# Mutating a minibinder against SepF

The binder covered a patch of helix, strand and loop on the cell division protein SepF from Syntrophoarchaeum, a surface mixing hydrophobic and charged side chains. All structures and binding effects described here were predicted by computation, and none was measured in a laboratory.

Target sequence: MVKGFLDKLLNPQARLDEEEYIDLDLAQYEDIMDEEPAALYVKIAELTGVNDLPEVKKEVYNGNIVILDVALVKNDKISMDRTVKELKQVVADVRGDIAMAEHDTVIITPANVKVDRKKLVRKY

Starting minibinder: SPEMTIEELRAFYNAFPVDEILEALESPEKLRAFAEENGFSEEEVEFFLANYPRVRSFVLIMVPQ

Backbone model:
């Protein structure tokens, strides 16, 4: 007899109960995985060679700040000349800023962000 | 070889007109001539030349657009 099949078709409430249970689980997952995007990011990068420049440039064009460690290439004139040229072009394009800080660090900023050359903390 | 500190780089950058520094940094030979004309000791000249790529890159980065 096919009575069990018809009972399943005639009882839509059992399917709603499953969907309600699944909805509760999804609500918990959405809370855990929910994150708000930032207005901009500060991206930390290390320059190992000129092949890293496209990703650095892309971040600045996208409106992010990049903190770039150039310690590995600082004494390589060819690599540094090219790096400075390309980063200054990005800065000009977006009307941002570029400056060097302590520890072989280059700071590159997008539009409306400036690097103040005056240090906030003075020793001695 | 000792590395120039950021304070030494800033002191050099601030001590001279930007146009003079930019010309001096076009080559190691021009940097030597500039340093000698400005009374740097032989030890100071060799220190700048040993750090030439870093001095050049610092100045090029820091010069306003």
């Amino acid at each position: 007899m096919v009575k069990g099949f018809l009972d399943k078709l005639l009882n839509p409430q059992a399917r709603l109960d499953e969907e309600e249970y699944i909805d509760l689980d999804l609500a918990q997952y959405e809370d855990i995985m929910d994150e708000e995007p930032a207005a901009l990011y500060v991206k930390i990068a290390e320059l190992t060679g000129v092949n890293d420049l496209p990703e650095v440039k892309k971040e600045v064009y996208n409106g992010n700040i990049v903190i770039l460690d150039v310690a590995l290439v600082k004494n390589d004139k060819i690599s540094m000349d090219r790096t400075v040229k390309e980063l200054k072009q990005v800065v000009a394009d977006v009307r941002g800023d570029i400056a060097m800080a302590e520890h072989d660090t280059v700071i590159i900023t997008p539009a409306n962000v400036k690097v103040d050359r005056k240090k906030l903390v003075r020793k001695y | 070889s000792p590395e120039m500190t950021i304070e030494e780089l800033r002191a050099f950058y601030n001590a001279f007109p930007v146009d003079e520094i930019l010309e001096a940094l076009e080559s190691p030979e021009k940097l030597r001539a500039f340093a000698e004309e400005n009374g740097f000791s032989e030890e100071e000249v060799e220190f700048f030349l040993a750090n030439y790529p870093r001095v050049r890159s610092f100045v090029l980065i820091m010069v306003p657009q």

The binder's fourth helix lay across hydrophobic target residues M80, V84, I98 and M100, flanked by K77, D81 and K88. Its first helix met target A101, E102 and K119. Below, residues numbered up to 65 belong to the binder, and higher numbers to the target. Each variant was compared with the parent sequence, the best design at that point.

1. The first variant combined R54→Q and I61→V in the fourth helix. R54 had formed a salt bridge with target D104, and I61 had nestled against V84, I98, A99, M100 and V106. The pair was predicted to be severely damaging. No reliable binding arrangement emerged. Glutamine removes a charge and valine fills less space, so either could have been responsible.

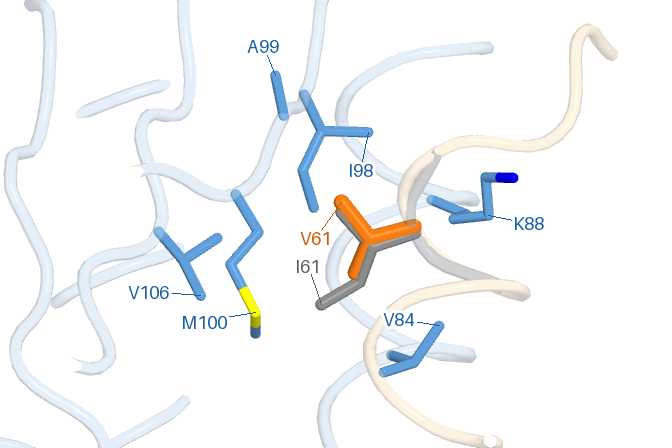
I61→V on the parent pose near target V84, I98, M100 and V106, with the old side chain gray, the new one orange and target residues blue. These views use one predicted model apiece and draw its polar contacts as dashes; the description keeps to bonds found in a majority of the models.

2. R54→Q was next paired with M62→L. Besides its salt bridge, R54 had touched target K74 and N75, while M62 had rested on A99 and M100. By the model, this variant was far less likely to bind, and its placement was uncertain. Suspicion fell on the recurring R54→Q, though it was never tested alone.

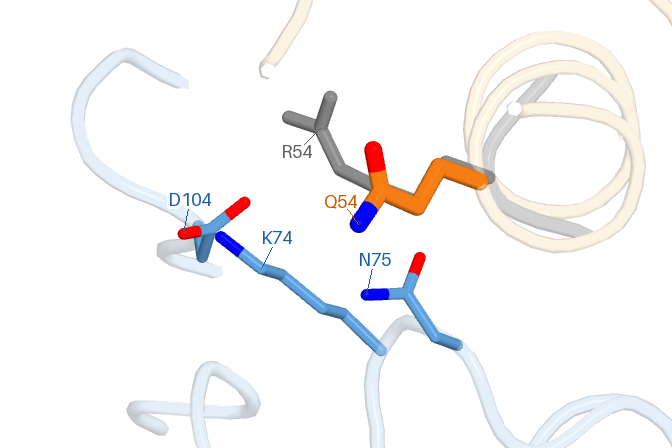
R54→Q on the parent pose, beside target K74, N75 and D104.

3. I6→T and E7→D altered the first helix. I6 had leaned on target A101 and E102, and E7 had paired with K119. The result was a predicted gain, and both mutations were carried forward. T6 hydrogen-bonded to the H103 backbone, D7 kept the salt bridge, and binder M62 gained a backbone hydrogen bond to R117. Threonine's hydroxyl may suit this polar edge better than a purely hydrocarbon side chain.

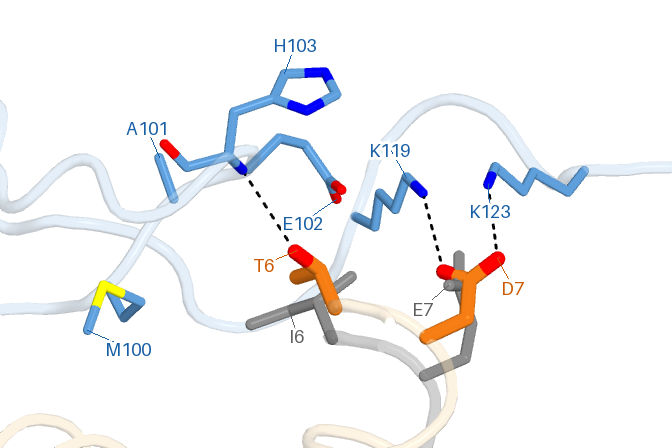
I6→T and E7→D with target A101, E102, H103 and K119.

4. Y52→Q, F58→S and V63→I came together. In the fourth helix, Y52 had touched target K77 and F58 had covered M100; just beyond, the V63 backbone had bonded to K88. The combination was predicted to impair binding greatly. The model gave no dependable pose. Removing both aromatic rings could have weakened the interface or the binder's own fold.

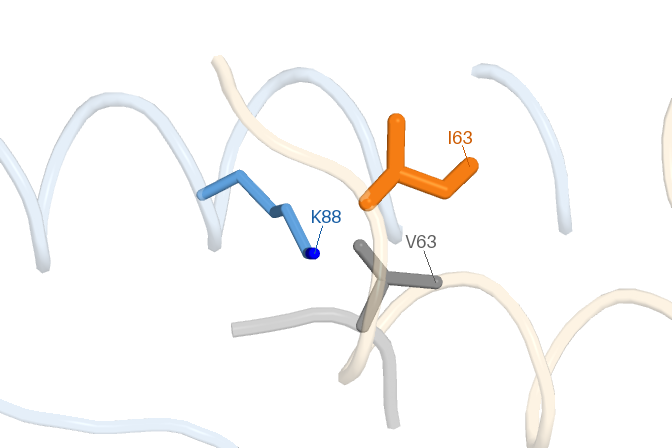
V63→I on the parent pose, beside target K88.

5. This variant carried R10→Q, P53→L and M62→S. R10, in the first helix, had formed a salt bridge with target E102; P53 had touched N75 and K77; M62 had contacted A99, M100 and R117. The modelled interface improved greatly, and all three entered the parent sequence. L53 kept proline's partners, Q10 grazed R117, and S62 made no lasting contact. T6 gained hydrogen bonds to E102. Replacing proline may have steadied the fourth helix, but no single mutation could be credited.

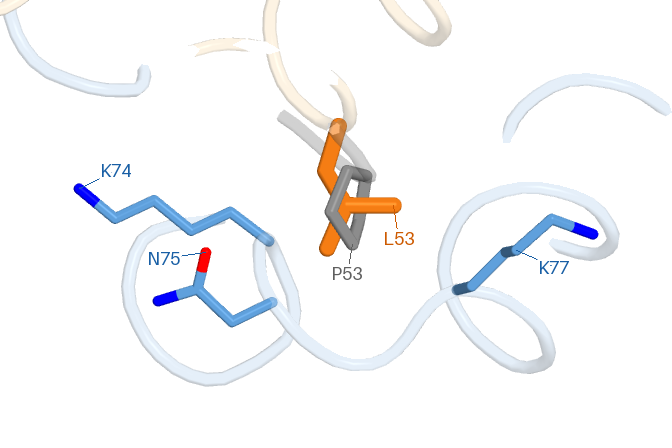
P53→L with target K74, N75 and K77.

6. T5→Q and D7→E lengthened side chains near the binder's N-terminus. T5 had only brushed target E102, whereas D7 had paired with K119. A large predicted loss followed. The binder shifted, neither new residue held the target, and T6 lost its packing on A101 and E102. Glutamate had reached K119 in the starting design, so its length alone was an unlikely explanation.

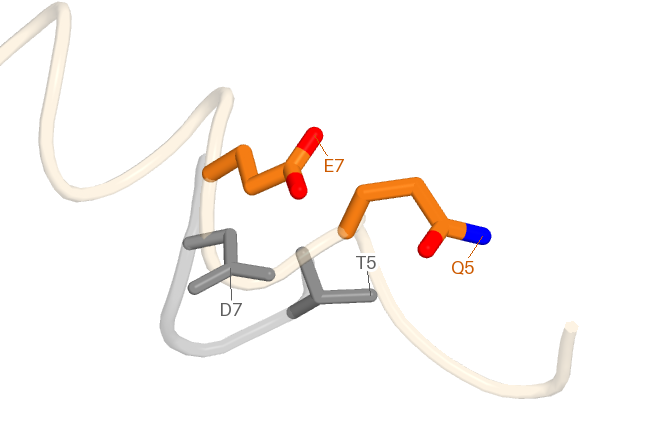
D7→E and T5→Q, with the parent overlaid on the variant's pose and no target residue near enough to draw.

7. F58→M was combined with Q65→H. F58 had lain on target M100, and the terminal Q65 had touched A92 and hydrogen-bonded to the K88 backbone. These mutations were predicted to be highly damaging. No trustworthy complex was obtained. Flexible methionine may have been a poor substitute for a flat ring, although the terminal change could also have mattered.

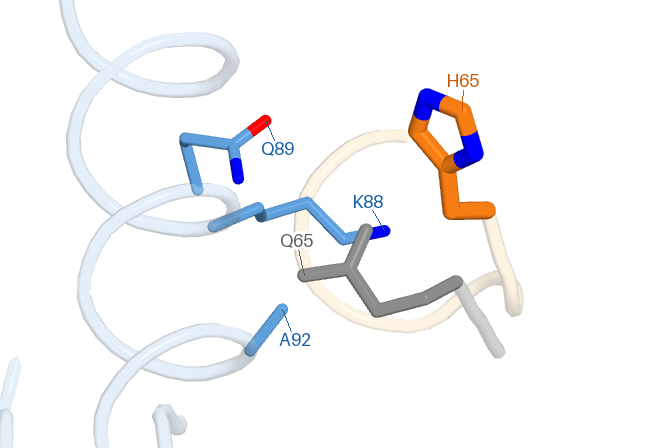
Q65→H near target K88, Q89 and A92.

8. D7→Y and L60→P affected both contacting helices. D7 had paired with target K119, and the L60 backbone had hydrogen-bonded to K88. Binding became much less likely, by the model, which could not place the binder with confidence. Tyrosine cannot form the salt bridge, and proline probably distorted the end of the fourth helix.

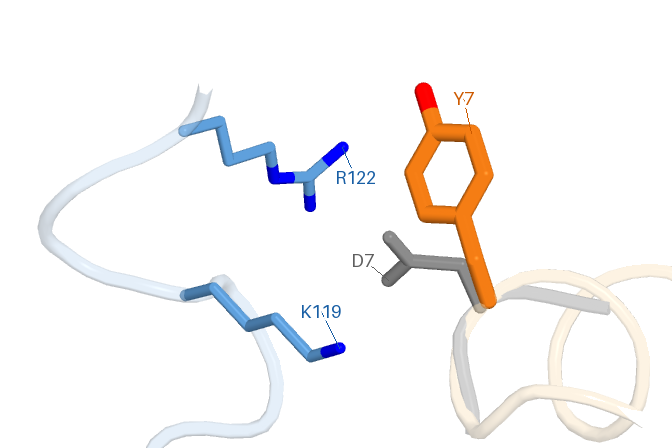
D7→Y on the parent pose, near target K119 and R122.

9. Y52→S accompanied L60→D. Y52 by now only skimmed target K77, while L60 still made its backbone bond to K88. The modelled interface deteriorated sharply. S52 had no steady partner, and D60 kept the backbone bond but sat near the equally negative D81. Binder R56 lost its salt bridge to D81, suggesting that the added acid disturbed the local charge pairing.

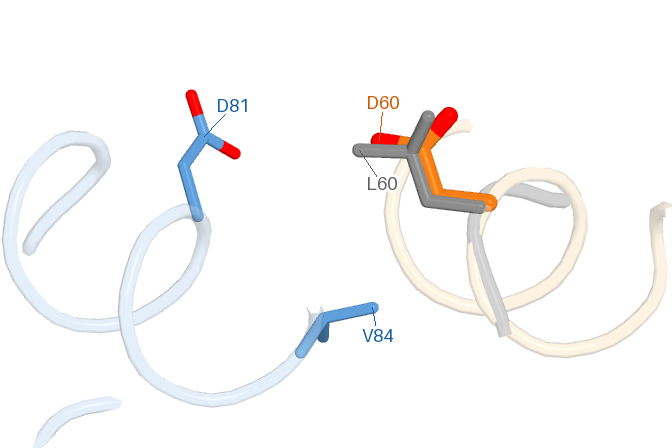
L60→D beside target D81 and V84.

10. L53→M and S57→T lay one turn apart in the fourth helix. L53 had contacted target N75 and K77, and S57 had touched M80. The pair was predicted to be advantageous and joined the parent sequence. M53 kept the same partners, while T57 and binder R54 now pressed against M100. Threonine's extra methyl group plausibly helped cover that hydrophobic side chain.

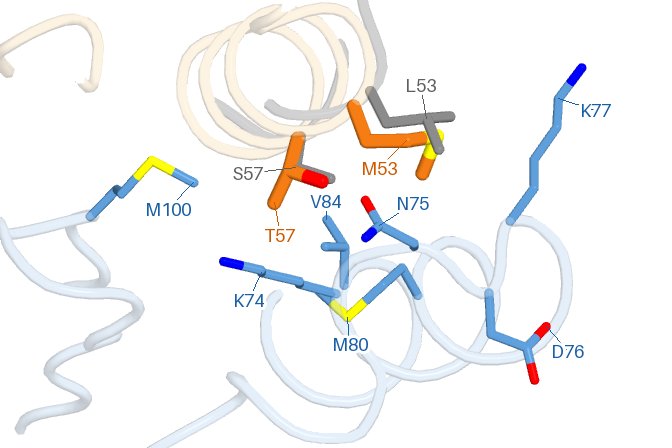
L53→M and S57→T with target N75, K77, M80 and M100.

11. T6→L and M53→E came next. T6 had touched target A101 and hydrogen-bonded to E102 and K119; M53 had rested on N75 and K77. The variant was predicted to impair binding severely. L6 reached M100 but made no hydrogen bonds. E53 paired with K77, yet binder R54 lost its salt bridge to E102. The new charge pair apparently did not make up for the lost polar contacts.

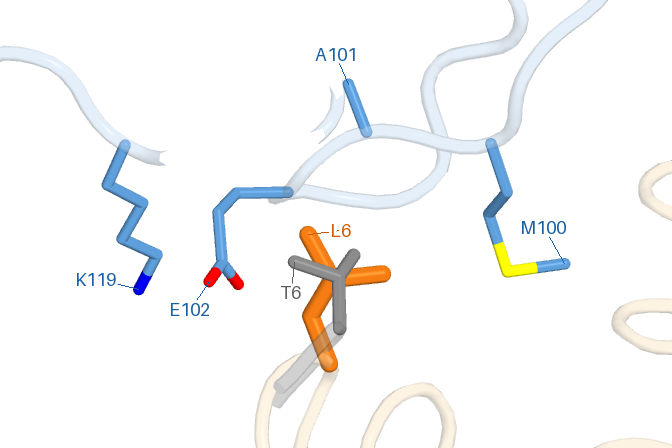
T6→L with target M100, A101, E102 and K119.

12. M53→P restored the original proline, alongside V63→I. M53 had packed against target N75 and K77, and the V63 backbone had bonded to K88. This was a predicted loss. I63 preserved the bond, but P53 only grazed K74 and N75, even as binder E3 gained contacts with H103. A longer side chain at 53 seemed better able to reach K77 in this parent.

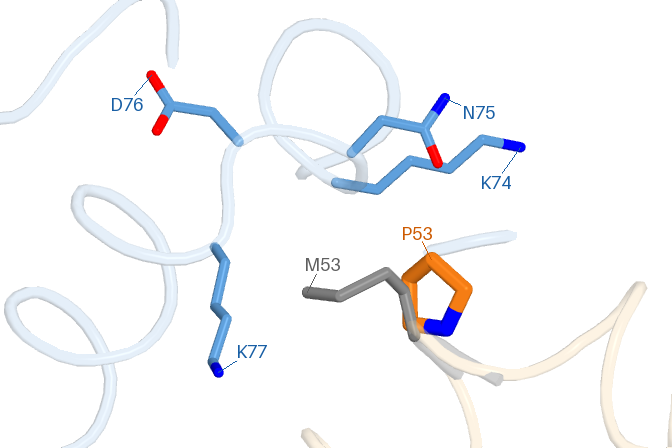
M53→P near target K74, N75 and K77.

13. D7→E was paired with I61→K. D7 had held target K119, and I61 had sat among V84, I98, M100 and V106. The model rated binding far less likely and settled on no reliable arrangement. Burying a lysine charge among hydrophobic residues was probably costly, though D7→E had also appeared in an earlier large loss.

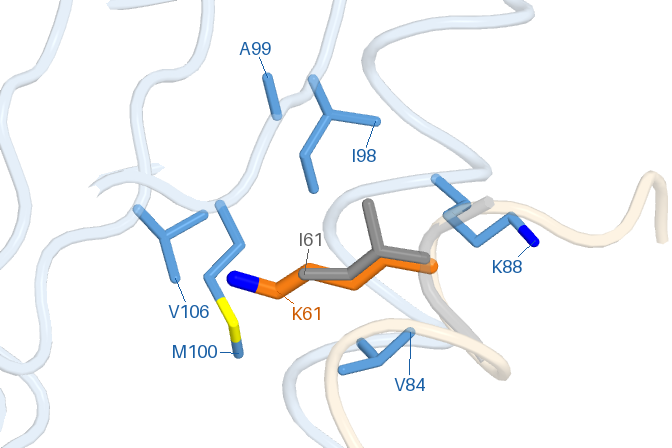
I61→K on the parent pose, among target V84, I98, M100 and V106.

14. R54→H and L60→N both changed the fourth helix. R54 had lain on target M100 and paired with E102; the L60 backbone had bonded to K88. Together they were predicted to be very damaging. N60 kept that bond, and H54 still touched M100 but formed no salt bridge. Histidine, shorter and mostly uncharged, probably could not replace arginine beside the target's acidic residues.

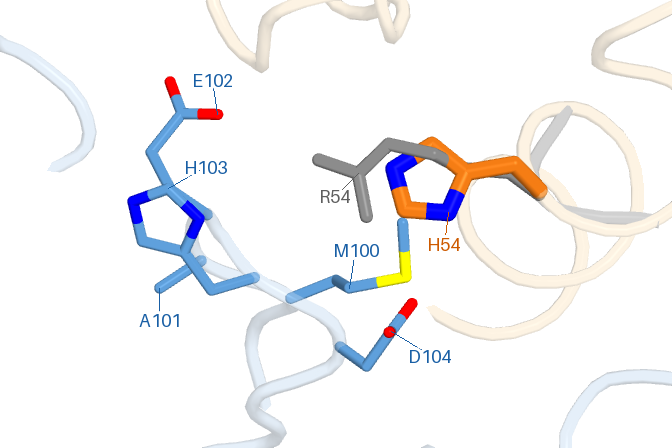
R54→H with target M100, E102 and D104.

15. E3→D was combined with D7→Y. E3, in the N-terminal loop, had sat near the like charges of target E102 and D104, while D7 had paired with K119. The modelled interface deteriorated. Neither new residue made a steady contact, and binder R54 gained a salt bridge to D104. Any relief of repulsion seemingly mattered less than losing the link to K119.

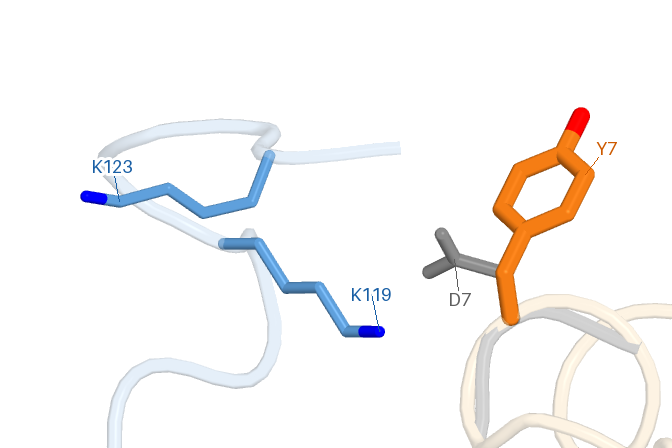
D7→Y near target K119 and K123.

16. T6→Y and T57→S were tried together. T6 had hydrogen-bonded to target E102 and K119, and T57 had covered M100. The predicted loss was large. Y6 kept the backbone bond to E102 and bonded to the R117 backbone, but lost threonine's other hydrogen bonds. S57 barely reached M80 and M100, and binder R54 slipped off M100, consistent with a packing role for the T57 methyl group.

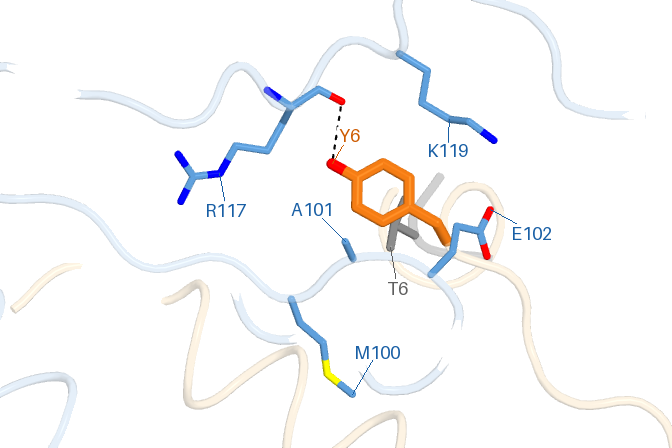
T6→Y with target A101, E102, R117 and K119.

17. R56→K came with V63→D. R56, in the fourth helix, had lain against target K77 and paired with D81; the V63 backbone had bonded to K88. Binding was predicted to be greatly impaired. The salt bridge and backbone bond both survived, and only the packing on K77 disappeared. The contacts did little to explain so large an effect.

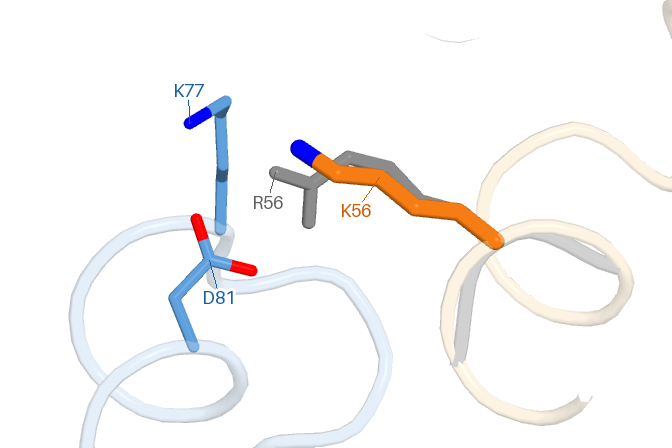
R56→K beside target K77 and D81.

18. T6→Y returned with R54→L. Both old residues had engaged target E102, T6 through hydrogen bonds and R54 through a salt bridge. The modelled interface deteriorated greatly. Y6 touched A101 and K119, L54 touched M100 and H103, and binder D7 lost its salt bridge. New hydrogen bonds from binder E3 and M4 to H103 apparently could not compensate for releasing E102.

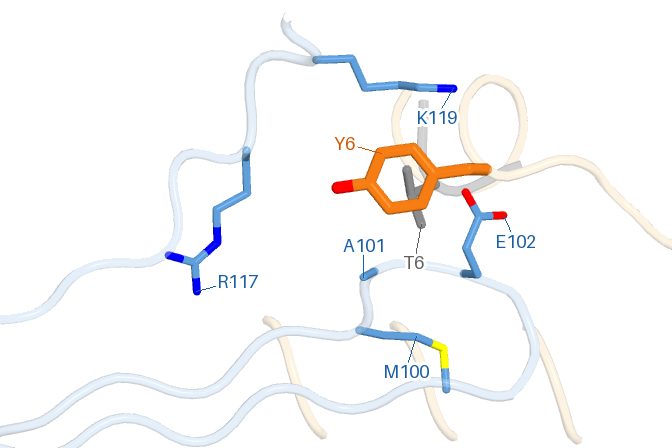
T6→Y near target M100, A101, E102 and K119.

19. T6→I was paired with M53→W. T6 had bonded to target E102 and K119, and M53 had packed on N75 and K77. This variant was less likely to bind, by the model. W53 kept methionine's partners. I6 added contact with M100 and retained the backbone bond to E102, but lacked a hydroxyl for the other hydrogen bonds, which may account for the loss.

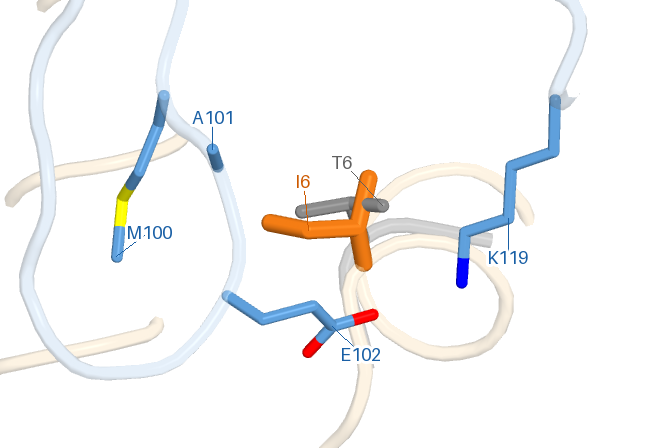
T6→I with target M100, A101, E102 and K119.

The best design overall was variant 10, which carried I6→T, E7→D, R10→Q, P53→M, S57→T and M62→S. Its interface was modelled with confidence, and it was predicted to be far more likely to bind than the starting design.

Final sequence: SPEMTTDELQAFYNAFPVDEILEALESPEKLRAFAEENGFSEEEVEFFLANYMRVRTFVLISVPQ

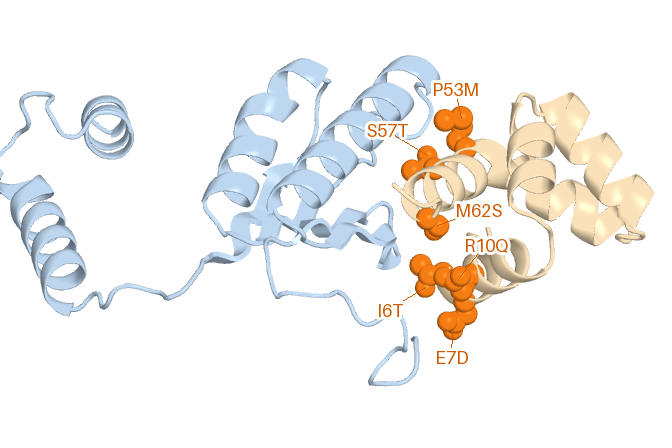
The final complex, with the target pale blue, the binder pale orange and side chains that differ from the start as orange spheres.

Because mutations always came in groups, preferences at single positions remained inferences. The predictions favored a hydrophobic center: isoleucine at binder position 61 against target V84, I98, M100 and V106, with phenylalanine at 58 and threonine at 57 covering M100. Methionine at 53 suited the contact with N75 and K77.

Around that center, they favored specific polar partners: a small hydroxyl-bearing threonine at 6 for target E102 and K119, aspartate at 7 for K119, and arginines at 54 and 56 for E102 and D81. The backbones of L60 and V63 held K88, although keeping those bonds did not make their side chains freely replaceable.

The predictions argued against charge or reduced bulk at 61, losing the ring at 58, bulky side chains at 6, uncharged residues at 7 or 54, proline within the fourth helix, and an acid at 60 beside target D81.